# Tuning a minibinder against an Eikenella longinqua protein

Our target was a DUF3387 domain-containing protein from Eikenella longinqua. The site was a mostly helical surface, with nonpolar and aromatic side chains interspersed with charged ones.

The target sequence: MDENPTNPKYFEKMSILLDELIEQRRQESIDYKEYLEEIARLAEQVSNPVQSSYPKEIDTFGKQALFDNLSQDTGWVKRVHDTVQSRKQDGYLANKMKQKHLKTCLEPLAQEKGLDVEKMFELIIQQAEYRA

The starting minibinder, 91 residues long: HHELDRLFKRLDKLEAEIAKLYKKTMKLHKIILPQMKELAKGKGGKDEAKKHAALQASISKLKVLIAENRKVFAKIDKVEAQIEAVLKALQ

Computed backbone of the complex, before any changes:
């Protein structure tokens, strides 16, 4: 556990998280209320540096939610994240056919962990990172 | 309708407050991001403690702004509920 707030690697992670969140807000892929909640989480991480509880690859709020709630398998979380970001279509949150397409892409990943793809999808769409 | 007009005027004022808070919050993140990047360079020395303290001061300001934003959103939610109740009563 890296609890040293002057650790360069810790601040590199924090800067990546902030930069991603700023970009998501700039692109309007999250609304302002969601942005505030994510920024509040980042502010607490910087104030209370327990960030080393995640592997370095689990470096975004969305990945952390997947890791915490679905599987603590770093490679699998990365593949779920990459699948969502590459397969989600613009406006999919309002379009049930676009949602079905993403769920179809997620089904093999859900099967690897014995997960219900519907519950997996519901967790995913609650994350600001995946609400484009 | 005087009550509905009053509520919409109040909502407009609260939304203007949120817009101002948004600008302040965005300006502050433009300060915080370079502060984090400087600490990520890992040069050490006596300037490192000073840079860390500056970042923590900026984070404290950000927490205050977040609290201000949440207060105004709570007021907006209340006014919107009042508008909804008035509109329902007019039906």

Every structure and binding change here was computed by a model, and none was measured.

Two binder helices met the site. Helix 1 ran from target Tyr32, past Ile22 and Leu18, to Phe11. Helix 2 returned from target Phe11, over Val46, Ala43 and Ile39, to Leu36 and Lys33. Each variant was made from the best design so far, which I'll call the current lead, and compared with it.

## Along the two binding helices

For the first variant, p.Lys63Gln with p.Phe73Tyr, the model reported essentially unaltered binding. On helix 2, Gln63 still rested against target Ala43 but gave up the lysine's salt bridge to Glu44 and hydrogen bond to Ser47. Binder Tyr73 covered target Tyr32, Lys33 and Leu36, as phenylalanine had. Those polar links seemed dispensable, unless the two mutations offset each other. The starting design stayed.

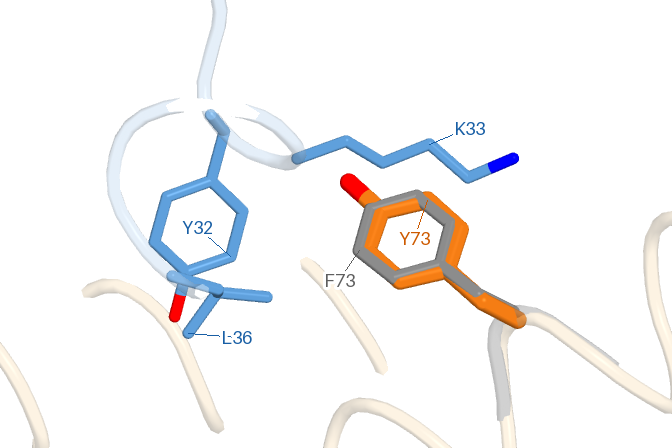
Here is p.Phe73Tyr, with the old side chain gray, the new one orange, and target Tyr32, Lys33 and Leu36 blue. The close-ups each come from a single predicted structure, whose polar contacts are dashed; the discussion ignores those that don't recur across predictions.

For p.Ala40Val, the model expected binding to fall. On helix 1, Ala40 had nestled against target Phe11 and Glu12. The variant could not be placed reliably, so we can only infer that valine, which branches close to the backbone and is less comfortable in helices, fitted poorly there.

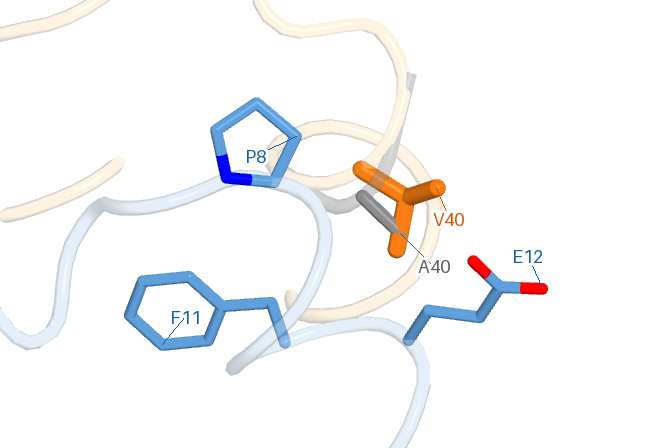
This view shows p.Ala40Val beside target Pro8, Phe11 and Glu12.

The mutation p.Gln56Met left us with a stronger predicted binder. On helix 2, Gln56 had hydrogen-bonded to the backbone of target Val46, whereas methionine only grazed Val46 and Ser47. Elsewhere, binder His29 picked up contact with target Ile39. A flexible, nonpolar chain may have suited the valine's surroundings, though such light contact hardly explained the gain. This became the current lead.

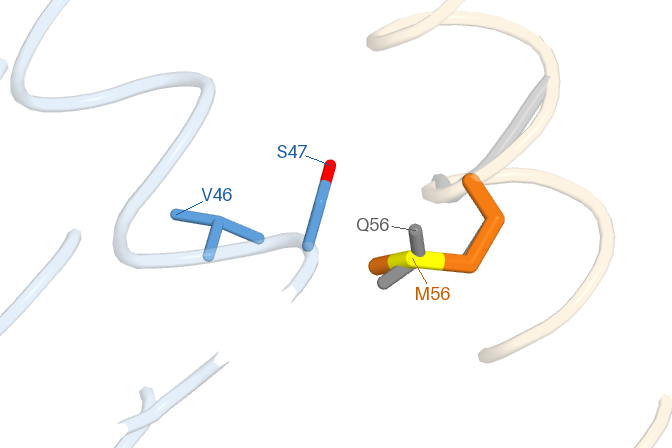
Target Val46 and Ser47 appear next to p.Gln56Met.

Next came p.Tyr22Val with p.Lys37Glu: a probable impairment, and a large one, by the model's estimate. On helix 1, Tyr22 had lain against target Arg25 and Tyr32, while Lys37 had just brushed target Ser15. No trustworthy pose emerged. Losing the broad aromatic ring might have mattered, but so might the charge reversal, and neither mutation was kept.

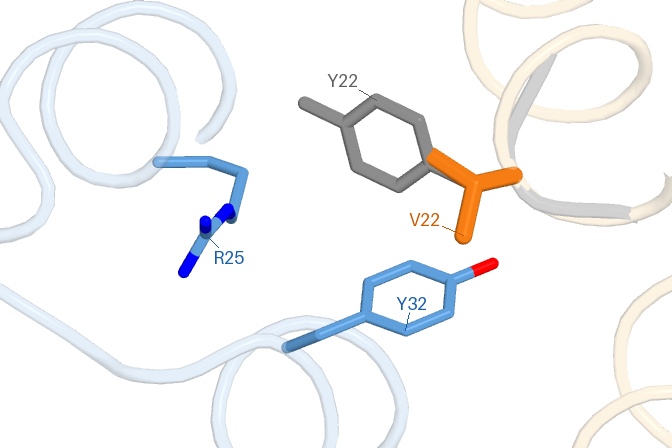
Here p.Tyr22Val is overlaid on the earlier pose, with target Arg25 and Tyr32.

The computed affinity of the p.Met56Val variant came out behind the current lead. Valine made no lasting target contact, where methionine had reached target Val46 and Ser47. A new hydrogen bond from the binder's Gly42 backbone to target Gln126 did not compensate. Being nonpolar was apparently insufficient, and reach or helix preference may also have counted.

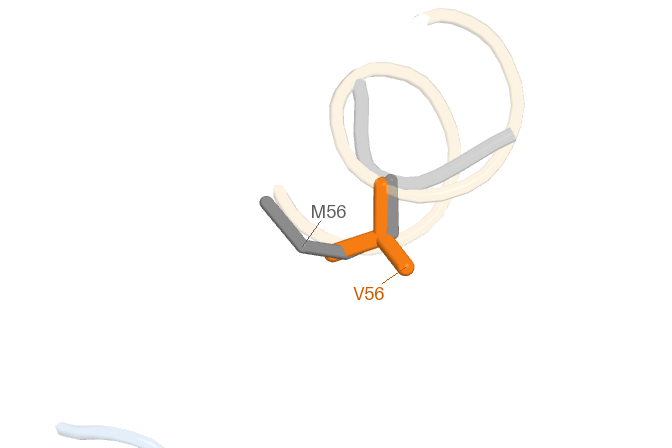
This is p.Met56Val, with no target residue near enough to draw.

Pairing p.Met36Gln with p.Ala40Trp brought a steep predicted regression from the current lead. Binder Met36 had spread across target Met14, Ser15 and Leu18, one turn from where binder Ala40 met target Phe11 and Glu12. The model found no dependable arrangement for this variant. A polar amide on a largely greasy patch and a bulky ring in close quarters were both plausible causes.

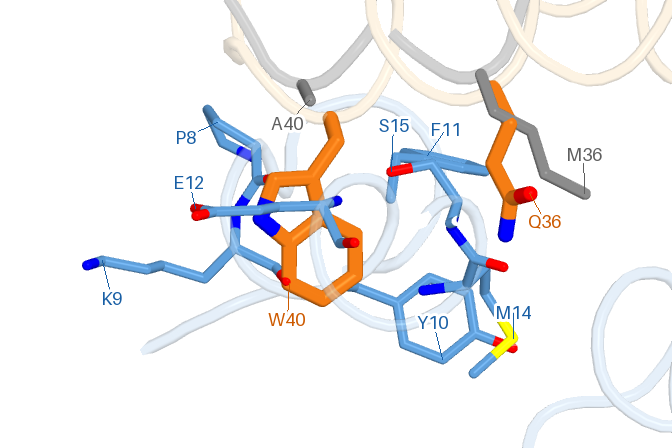
The earlier pose carries p.Ala40Trp and p.Met36Gln, near target residues including Phe11, Glu12, Met14 and Ser15.

The model's output for p.Tyr22Lys was roughly unchanged binding. Binder Lys22 still leaned on target Tyr32, although its positive charge sat near target Arg25, and binder His29 lost touch with target Ile39. Lysine's long hydrocarbon stem may have stood in for the ring in a way that a short valine could not. The current lead kept its tyrosine.

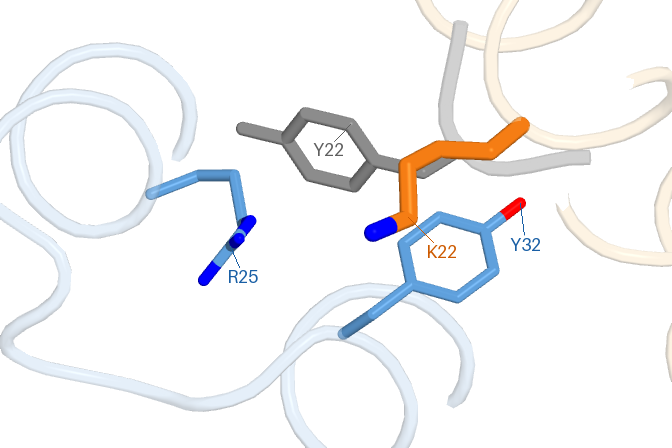
Target Arg25 and Tyr32 are drawn around p.Tyr22Lys.

## The middle of helix 2

With p.Ile59Thr and p.Ile66Val together, binding was expected to drop. Binder Thr59 retained the contacts with target Ala43 and Val46, but brought a hydroxyl to that nonpolar surface. Binder Ile66 had pressed against target Ile39 and Ala40, while the shorter valine merely skimmed them and Leu36. Either mutation could have thinned the hydrophobic packing.

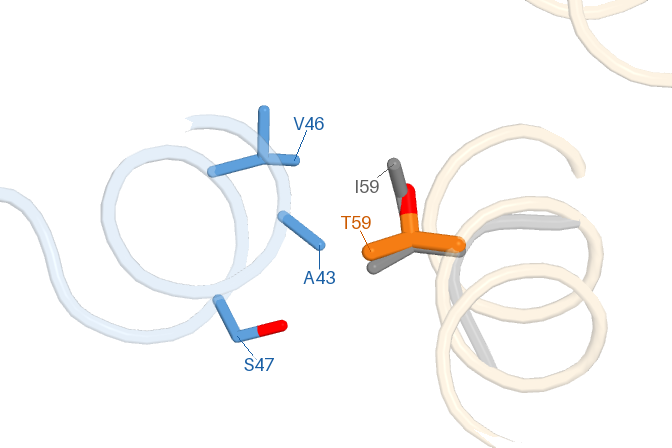
We see p.Ile59Thr with target Ala43, Val46 and Ser47.

Introducing p.Lys63Ile made for a weaker binder in the model. The salt bridge to target Glu44 and hydrogen bond to Ser47 disappeared, and isoleucine scarcely reached Ala43 and Ser47. Remember that glutamine had lost the same polar links without evident cost, while staying against Ala43. That suggested a long, unbranched chain with a polar tip mattered more than the charge.

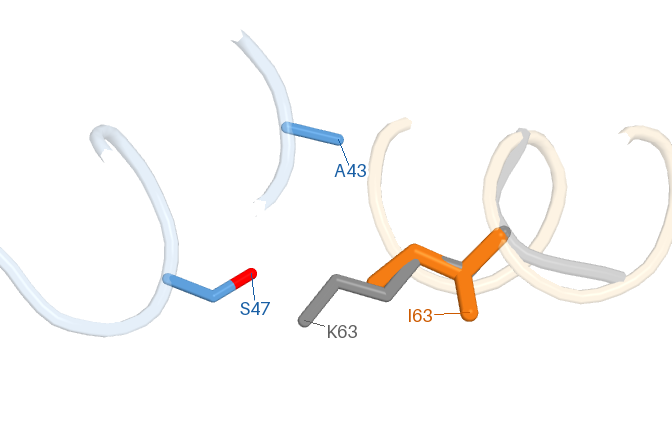
This close-up shows p.Lys63Ile by target Ala43 and Ser47.

## The Phe11 patch and the opposite end of the site

The prediction for p.Leu39Phe was a probable impairment. On helix 1, Leu39 had contacted target Phe11, and the larger ring reached Pro5 too. Binder Met36 gained target Val46, but binder His52 came away from Phe11. The added bulk may have disturbed its neighbours, a reminder that extra contacts need not mean a better fit.

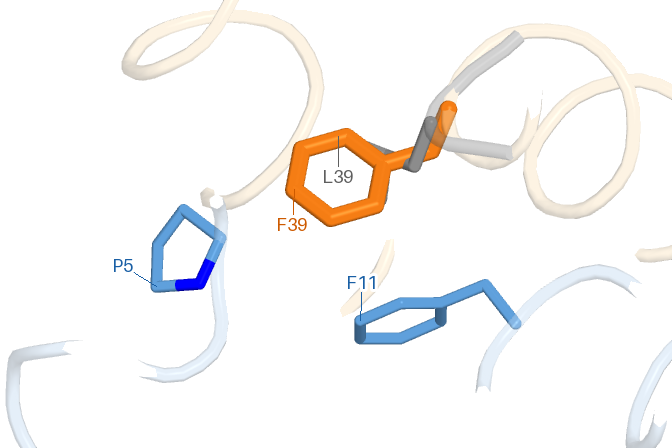
Target Pro5 and Phe11 accompany p.Leu39Phe.

Set against the current lead, the modelled affinity of p.Ala40Arg with p.His52Asn fell behind. Binder Arg40 stayed on target Phe11 and Glu12 and added a hydrogen bond to Ser15. Binder Asn52, however, only brushed Phe11, where histidine had covered both Pro5 and Phe11. Among other shifts, binder Lys37 formed a salt bridge with target Asp19, and binder Ile32 left target Leu18. Lost packing perhaps outweighed the new polar bonds, though neither mutation could be singled out.

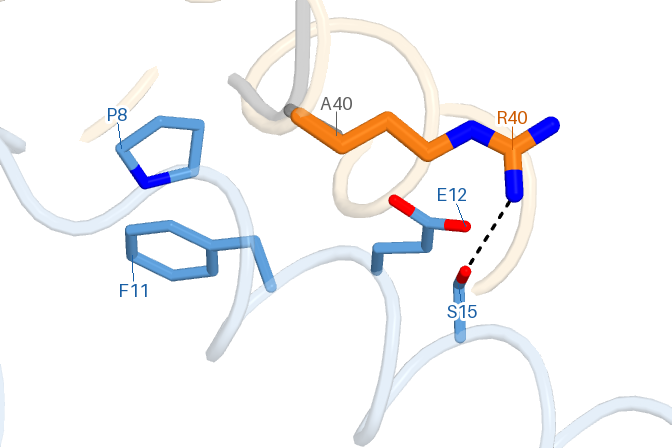
Here p.Ala40Arg sits among target Pro8, Phe11, Glu12 and Ser15.

Then p.Asp77Glu registered no real predicted change from the current lead. At the other end of the interface, either acid on helix 2 formed a salt bridge with target Lys33. The flexible lysine presumably accommodated the extra methylene group. Aspartate stayed.

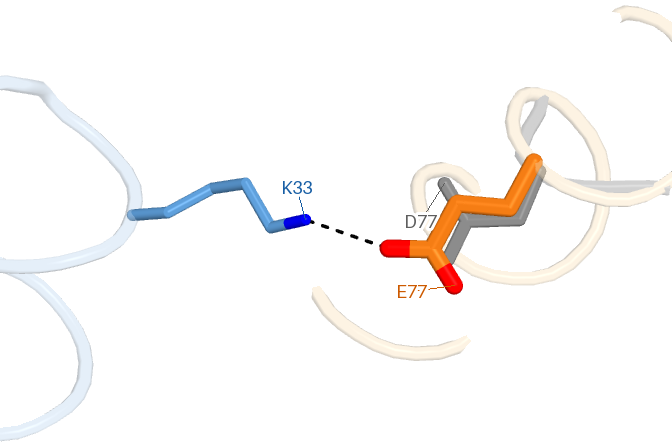
This view pairs p.Asp77Glu with target Lys33.

## The central surface and its borders

For p.Met26Tyr with p.Met56Tyr, the model returned impaired binding. On helix 1, position 26 traded target Tyr35 for Ile22 and Arg25. Binder Tyr56 lay against target Val46 and hydrogen-bonded to its backbone. Binder His29 also gained contacts with target Leu18 and Leu21, and binder Lys30 with target Ile22. These contacts did not readily explain the decline, and both methionines remained.

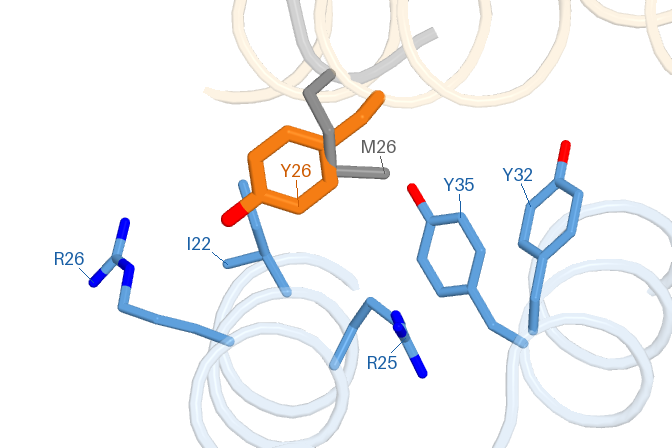
Around p.Met26Tyr are target Ile22, Arg25, Arg26, Tyr32 and Tyr35.

For p.Ile66Phe, the model expected binding to weaken. Binder Ile66 had sat on target Ile39 and Ala40, and phenylalanine met both, along with Leu36. Since those contacts survived, shape was a possible explanation: a flat, rigid ring may have matched this surface less well than a compact aliphatic chain.

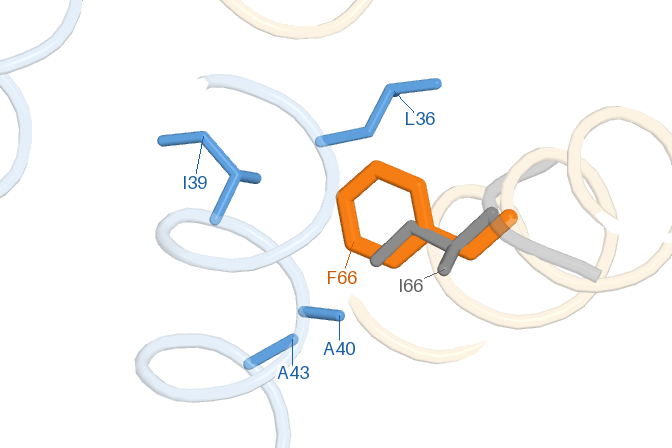
We see p.Ile66Phe beside target Leu36, Ile39, Ala40 and Ala43.

Together, p.Lys30Tyr and p.Leu39Val left the design a stronger binder by prediction. On helix 1, Lys30 had lacked a consistent partner, but tyrosine settled against target Ile22 and hydrogen-bonded to Arg26. The smaller Val39 maintained contact with target Phe11. Binder Met36 gained target Phe11 and Val46, while binder His29 exchanged target Ile39 for a backbone hydrogen bond to Leu18, which binder Ile32 released. Tyrosine's ring and hydroxyl seemed well matched to their partners, but neither mutation was tested alone. Both entered the current lead.

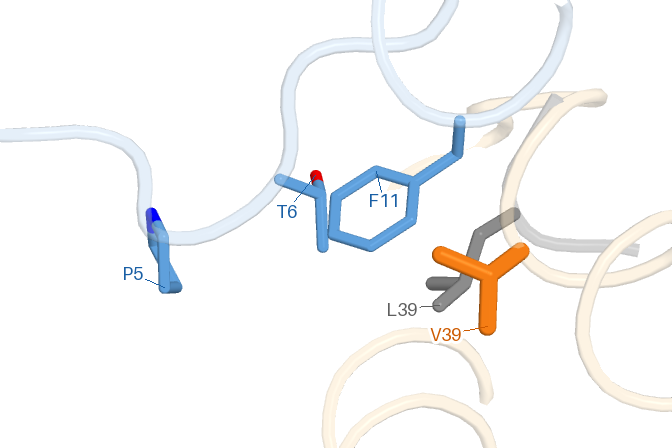
Target Pro5, Thr6 and Phe11 are shown with p.Leu39Val.

The model rated p.His29Asp a probable improvement. Binder His29 had touched target Leu18, Ile22 and Tyr35, hydrogen-bonding to Tyr35 and the Leu18 backbone. Aspartate kept the Leu18 and Ile22 packing and the Tyr35 bond. Binder Tyr22 and Ile32 regained target Arg25 and Leu18, respectively, while binder Met36 and Leu62 lost target Phe11 and Ile39. A carboxylate may have accepted the tyrosine's hydrogen bond better, or its smaller size may have let the helix settle. This became the current lead.

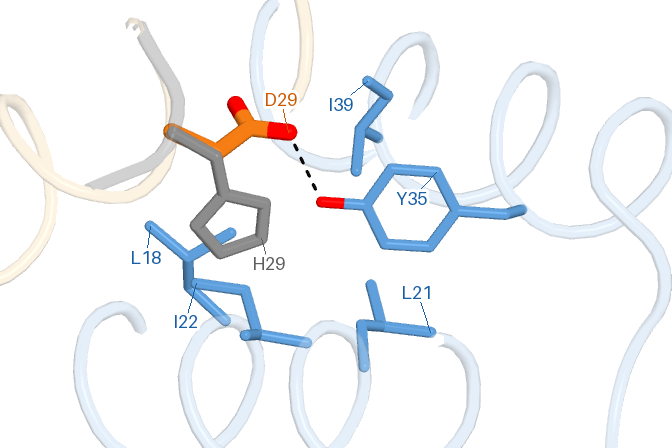
Here is p.His29Asp among target Leu18, Leu21, Ile22, Tyr35 and Ile39.

The predicted affinity of p.Ile59Asp with p.Ile66Met came out far behind the current lead. Binder Asp59 gave up target Ala43 and Val46 and put a negative charge near Glu44. Binder Met66 held target Leu36 and Ala40 but lost Ile39. The whole pose shifted, pulling binder Asp29 and Tyr30 off target Ile22. Replacing hydrophobic packing with charge repulsion was a likely cause, although methionine may have contributed.

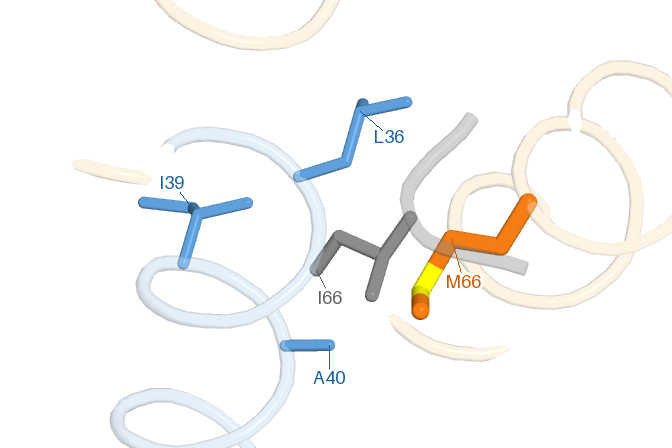
This view shows p.Ile66Met with target Leu36, Ile39 and Ala40.

## The interface as a whole

The best design carried p.Gln56Met, p.Lys30Tyr, p.Leu39Val and p.His29Asp. It was predicted to bind far better than the start, with a confidently modelled interface.

Its sequence: HHELDRLFKRLDKLEAEIAKLYKKTMKLDYIILPQMKEVAKGKGGKDEAKKHAALMASISKLKVLIAENRKVFAKIDKVEAQIEAVLKALQ

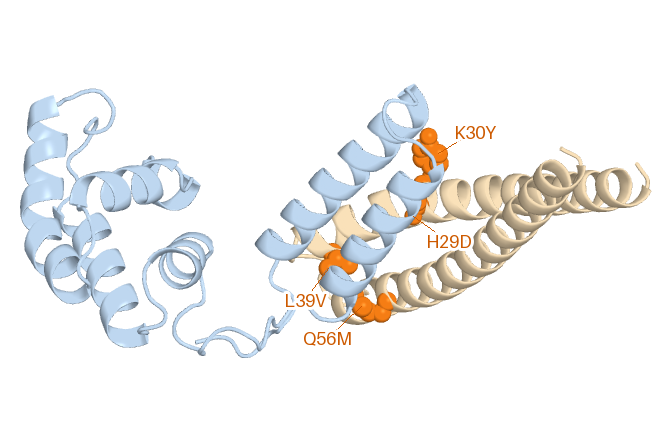
The final complex has the target in pale blue and the binder in pale orange, with side chains that differ from the start as orange spheres.

So what did this target want? The predictions favored a nonpolar middle, with binder Leu33 and Met36 over target Leu18, and isoleucines at binder positions 59 and 66 facing the target helix from Leu36 to Val46. Around target Phe11 and Val46, they favored a small alanine at binder position 40, a modest aliphatic chain at 39, and a flexible methionine at 56. Near target Ile22, they preferred side chains that both packed and hydrogen-bonded: binder Asp29 to target Tyr35 and, with the caveat that it arrived alongside Val39, binder Tyr30 to target Arg26.

The binder had more freedom at position 22, which took tyrosine or lysine, at 77, which took either acid, and apparently at 63 and 73, which took a long polar chain and an aromatic ring, respectively. The predictions argued against enlarging binder Ala40, putting phenylalanine at 39 or 66, or branching near the backbone at 56 or 63. On the less certain evidence of paired mutations, they also discouraged polar replacements at 36 and 59, above all an acid facing target Glu44.